Q: What is the target?

A: It is the epsilon chain of ATP synthase from Hyphomicrobiales, a subunit of the enzyme that makes ATP.

Q: The target sequence is: MAEGIKLEIVSPEKLVLSEDVRSVTVPGAEGYFTVLGDHAPMMSTLRPGFVTIVGLDGRSDHFYVRSGFADVSNAGITILAEAASSLADFDRAGIVAELEKARADLAGIEDHEQRNFVQDVINGLSNLMVEAENLNQSHVH

The starting design, a 74-residue minibinder, is: DSEFERRLRKFLERYTPEAIESLFDKNGISEKERKEIKELIKKVLRRALEKVKKEPRPSPEMIRLLENFIKELD

The predicted pose of the binder on its target:
Amino acid sequence: MAEGIKLEIVSPEKLVLSEDVRSVTVPGAEGYFTVLGDHAPMMSTLRPGFVTIVGLDGRSDHFYVRSGFADVSNAGITILAEAASSLADFDRAGIVAELEKARADLAGIEDHEQRNFVQDVINGLSNLMVEAENLNQSHVH
Amino acid sequence: DSEFERRLRKFLERYTPEAIESLFDKNGISEKERKEIKELIKKVLRRALEKVKKEPRPSPEMIRLLENFIKELD
Repeated sequence: MAEGIKLEIVSPEKLVLSEDVRSVTVPGAEGYFTVLGDHAPMMSTLRPGFVTIVGLDGRSDHFYVRSGFADVSNAGITILAEAASSLADFDRAGIVAELEKARADLAGIEDHEQRNFVQDVINGLSNLMVEAENLNQSHVH
Repeated sequence: DSEFERRLRKFLERYTPEAIESLFDKNGISEKERKEIKELIKKVLRRALEKVKKEPRPSPEMIRLLENFIKELD
């Protein structure tokens, strides 16, 4: 009897992950949300953050995503991501460069909606850096 | 019109079907995996198309872009 859901994480250039899992927590447009079996259908954009996976054995794994879309159905969840990788492959230097560019861009933007969008990107990337540091520190004694 | 459509438009502009095939070639993606990736992308885009069509003022341009993109991935 299968009690999990099918999780597929795909990018335009590769299949990142295809597994049956117990749950997935994703950084949705309105905040993090968790998909379990029998979830109501929905679709959301993804902000920068971590996709947290609880496997069928109860173990957790983390994949960071920079942007994308989550398609939730009764059968599972498909994540179409522009960038996704395991925590071990996390590109800290690249994220720092994106932060610096976003902050520079913000200095030249006066339109309130544009400023809010860029600020959300900055906040998301900053949170991504903090979350990666916290996860790494959980393994340090 | 919306944040969803804006992000969707940026994705479609960056990752044209031709660009995706080039990425497949560059990364040495097998034919079996190419088919699997394309089916998953199309699945997500069909759901996005349904969402766009249900908007109070559906964007004809976005509908056309999605339909053409899905067709070209076949």

Where do they meet?

A: Mostly on the target's strands and adjoining loops. Nonpolar V10, P12, M43, F69 and L80 lie among acidic E8, E13, D71 and E82. All structures and changes in binding described here are computational predictions, with no measurement to confirm them.

Q: What does F4L do in the binder's first helix?

A: It gives a predicted loss. F4 rests against the target's M43, T45 and F69, and with leucine no reliable binding arrangement emerges. The smaller side chain probably cannot cover the same patch.

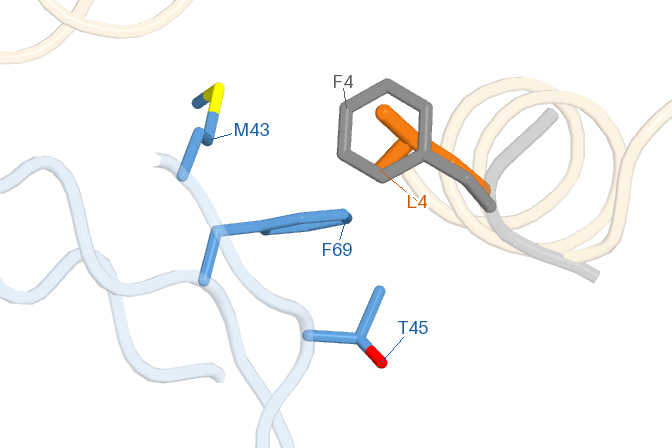
F4L overlaid on the earlier pose by target M43, T45 and F69, with the old side chain gray, the new one orange and target residues blue. Dashes in these pictures mark polar contacts in a single prediction; only those that persist from model to model count as bonds in the text.

Q: And V44S, in the third helix?

A: It is expected to reduce affinity. V44 nestles against the target's M43, T78 and L80, while the serine variant's placement is uncertain. A small hydroxyl likely suits this greasy spot poorly.

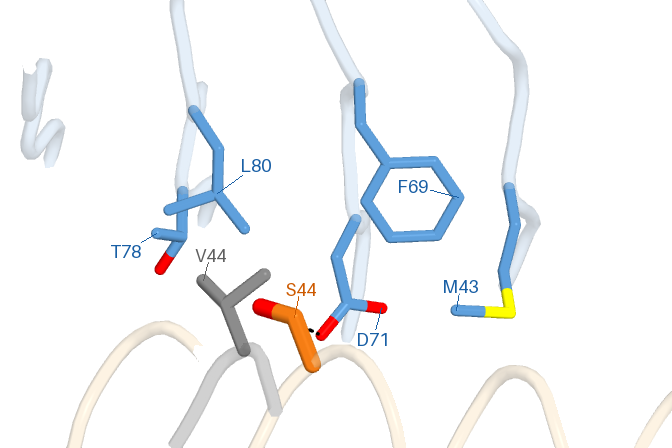
V44S with target M43, F69, D71, T78 and L80.

Q: What about L23F, in the second helix?

A: That ranks lower. L23 lies against the target's E13, and the variant has no dependable pose. A bulky ring may be awkward beside this acidic loop residue.

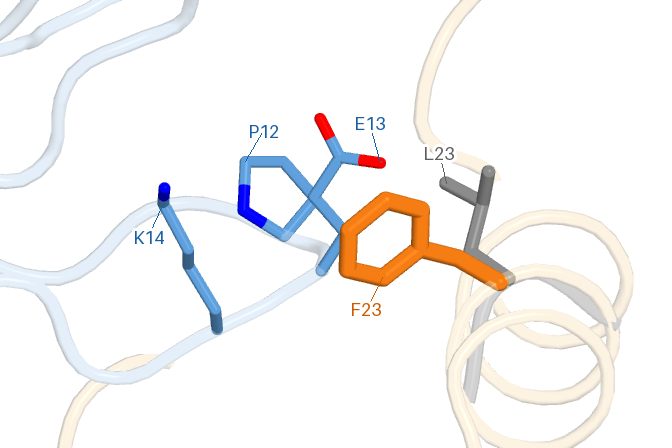
L23F overlaid on the earlier pose near target P12, E13 and K14.

Q: How does E33R fare?

A: It is predicted to diminish binding. E33, in the third helix, touches the target's L15 and hydrogen-bonds to its backbone. The arginine variant cannot be placed reliably, perhaps because the reversed charge sits near the target's K14.

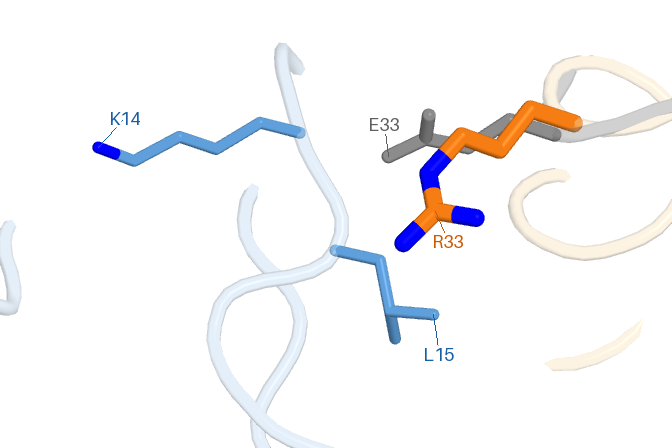
E33R overlaid on the earlier pose beside target K14 and L15.

Q: What comes of E36Y/I37F, further along that helix?

A: The pair scores below the starting design. E36 touches the target's L15 near the like-charged E8, and I37 covers target V10, K14 and L15. With both rings the pose is uncertain. Crowding is plausible, but neither substitution can be singled out.

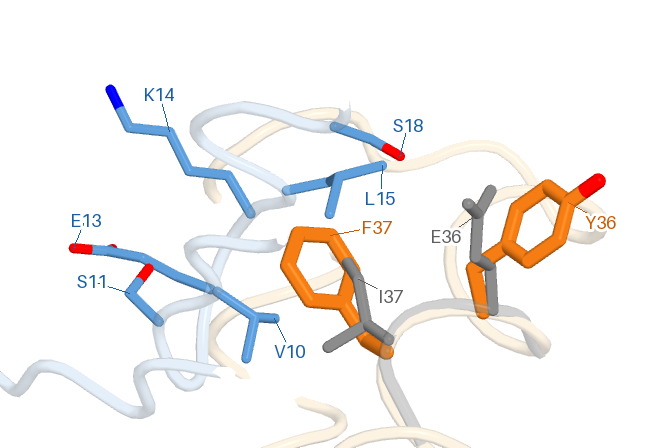
E36Y/I37F overlaid on the earlier pose near target V10, K14 and L15.

Q: And I20F/L40D?

A: This round brings a predicted loss. I20, in the second helix, only grazes the target's P12, while L40, in the third, leans on target E8 and V10. The variant finds no convincing fit. Aspartate would trade nonpolar contact for repulsion from E8, though I20F may also contribute.

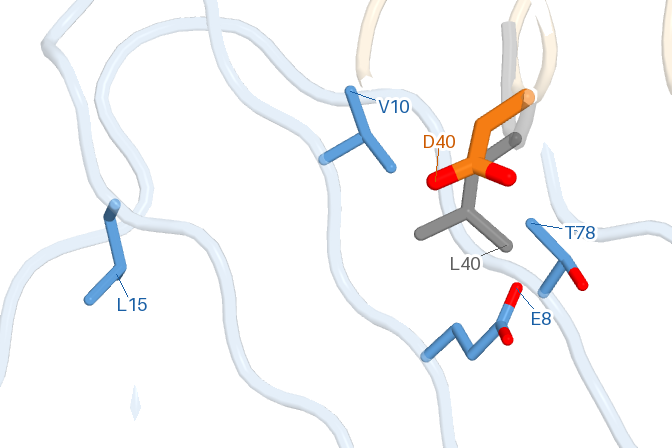
L40D with target E8, V10, L15 and T78.

Q: What happens with R14K, at the end of the first helix?

A: It is expected to enhance affinity and becomes the current lead. Binder R14 forms a salt bridge with the target's E82 but sits near the target's positive R66. Lysine only brushes E82, and binder E33 and E36 lose their hydrogen bond and packing, respectively, with target L15. Relief of repulsion from R66 may outweigh those losses.

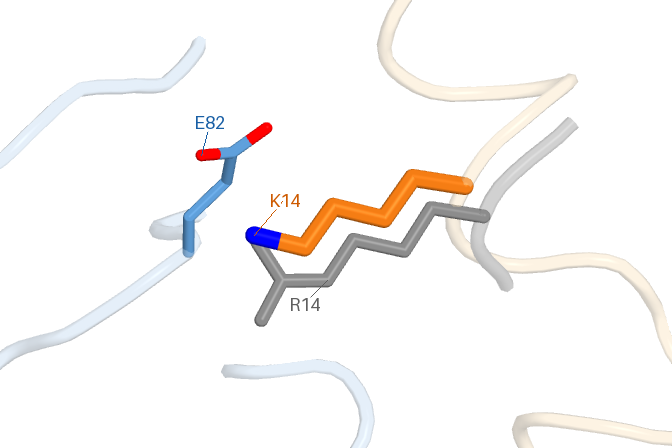
R14K beside target E82.

Q: What does R47Y/A48I do in the third helix?

A: It ranks far lower than the current lead. Binder R47 and A48 both touch the target's M43, and R47 forms a salt bridge with target D71. No trustworthy pose remains. Lost charge pairing, added bulk at position 48, or both could be responsible.

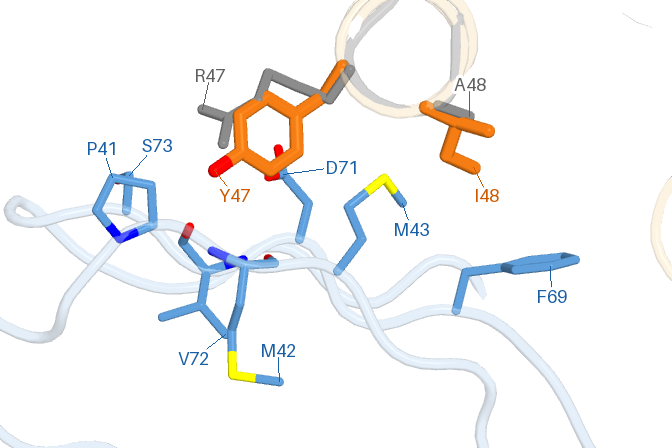
R47Y/A48I overlaid on the earlier pose near target M43, F69 and D71.

Q: How about E33N/K43M?

A: It is predicted to diminish binding. In the current lead, E33 only skims the target's L15, and K43, also in the third helix, hydrogen-bonds to target T78. Neither replacement keeps a steady contact, and the binder shifts so that its Y15 bonds to T78. Methionine cannot supply lysine's hydrogen bond, which may be part of the cost.

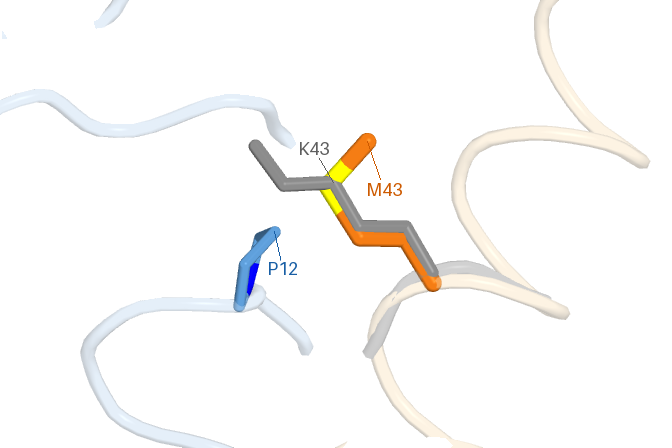
K43M near target P12, with the old binder overlaid on the new pose.

Q: And R7K, in the first helix?

A: It ranks about level, so arginine stays. R7 lies against the target's T45 and F69 and hydrogen-bonds to the backbone of target L46. Lysine keeps only the T45 contact, suggesting that the others add little here.

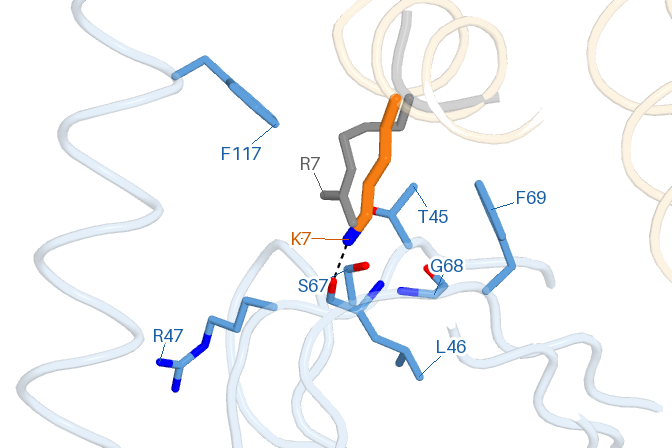
R7K with target T45, L46 and F69.

Q: What is the result of Y15H/K51F?

A: A predicted gain, and both substitutions enter the current lead. In the loop after the first helix, histidine keeps tyrosine's contacts with the target's P12 and E82 and adds a hydrogen bond to E82. Position 51, in the third helix, only grazes target M43 before and after, while binder I20 now settles against P12. The new bond may help, but the credit cannot be divided.

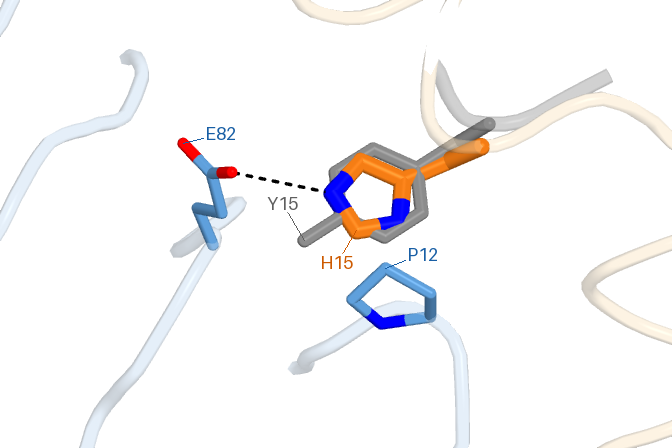
Y15H with target P12 and E82.

Q: What does V44I do?

A: It is expected to reduce affinity sharply. V44 sits against the target's T78 and L80, and a single extra methylene leaves the pose uncertain. Together with the serine result, this suggests a snug site that favors a small nonpolar side chain.

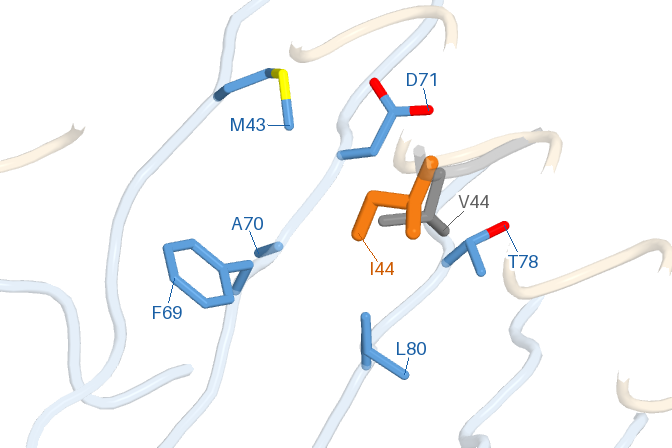
V44I with target M43, F69, D71, T78 and L80.

Q: And R47I?

A: It scores far below the current lead. Binder R47 touches the target's D71 and forms a salt bridge with it, whereas the isoleucine variant has no reliable placement. Both replacements tried here remove the positive charge, which points to that pairing as an anchor.

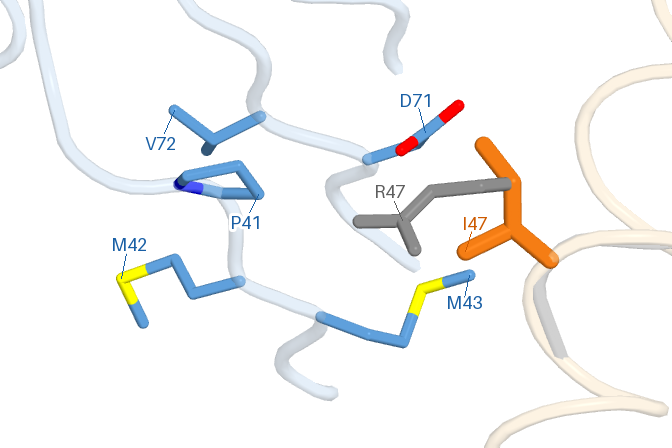
R47I overlaid on the earlier pose near target M43 and D71.

Q: How does F51L turn out?

A: The predicted loss is large. F51 makes only glancing contact with the target's M43, yet with leucine the binder adopts a different pose, in which L51 meets target P12. The ring may help maintain the original arrangement, but its slight contact does not explain so large an effect.

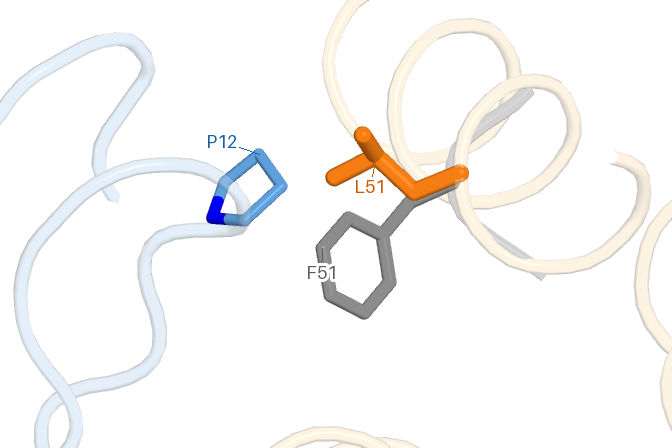
F51L near target P12, with the old binder overlaid on the new pose.

Q: What about F11I/F24M?

A: It ranks much lower. F11, in the first helix, spans the target's P12, F69 and L80, and F24, in the second, rests on target E13. Without these rings, no dependable pose appears. Losing F11's broad nonpolar coverage is a plausible cause, though its share is not isolated.

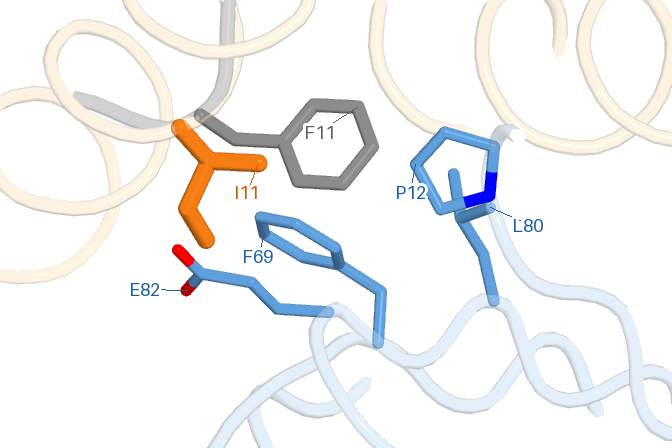
F11I overlaid on the earlier pose by target P12, F69, L80 and E82.

Q: And L23R?

A: It is predicted to boost binding and becomes the current lead. Arginine lies against the target's E13, as leucine does. A flexible, positive side chain may suit that glutamate better than leucine or phenylalanine, although no salt bridge between them is modelled.

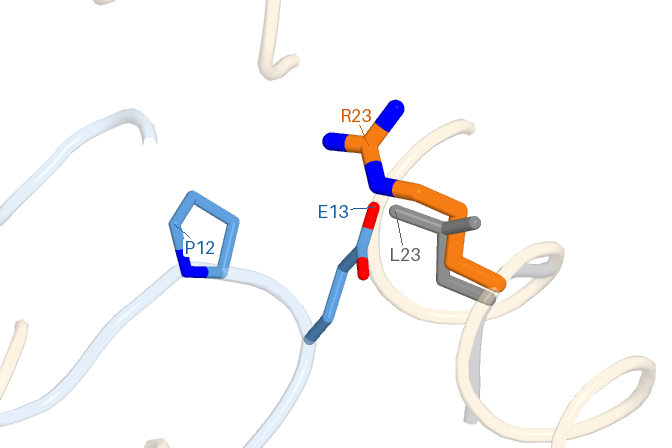
L23R beside target P12 and E13.

Q: Which design ranks highest overall?

A: The one carrying R14K/Y15H/L23R/K51F, which scores far above the start and has a confidently predicted interface. Its sequence is: DSEFERRLRKFLEKHTPEAIESRFDKNGISEKERKEIKELIKKVLRRALEFVKKEPRPSPEMIRLLENFIKELD

In this model, binder K14 forms a salt bridge with target E82, and F51 rests against target M43. Binder E3 and R6 also form salt bridges with target R47 and E113, respectively.

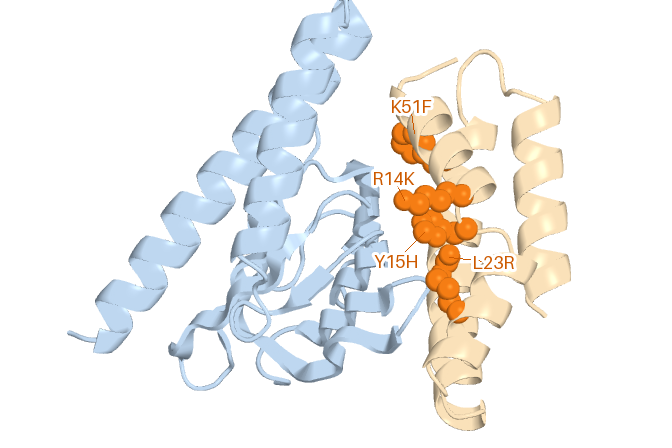
The final complex, with the target pale blue, the binder pale orange and side chains that differ from the start as orange spheres.

Q: What does this target want from a binder?

A: The predictions favor closely fitted nonpolar side chains over the target's V10, P12, M43, F69 and L80. On the binder, that means phenylalanine at 4 and 51 and valine at 44. F11, I37 and L40 also look worth keeping, though each is changed only as part of a pair.

Around that core, they favor partners for the target's acidic residues: binder R47 for D71, binder K14 and H15 for E82, and binder R23 beside E13. Binder position 7 accepts arginine or lysine.

They disfavor leucine in place of the rings at binder positions 4 and 51, a polar or larger residue at 44, phenylalanine at 23, arginine at 33 and, above all among the charges, removing the arginine at 47.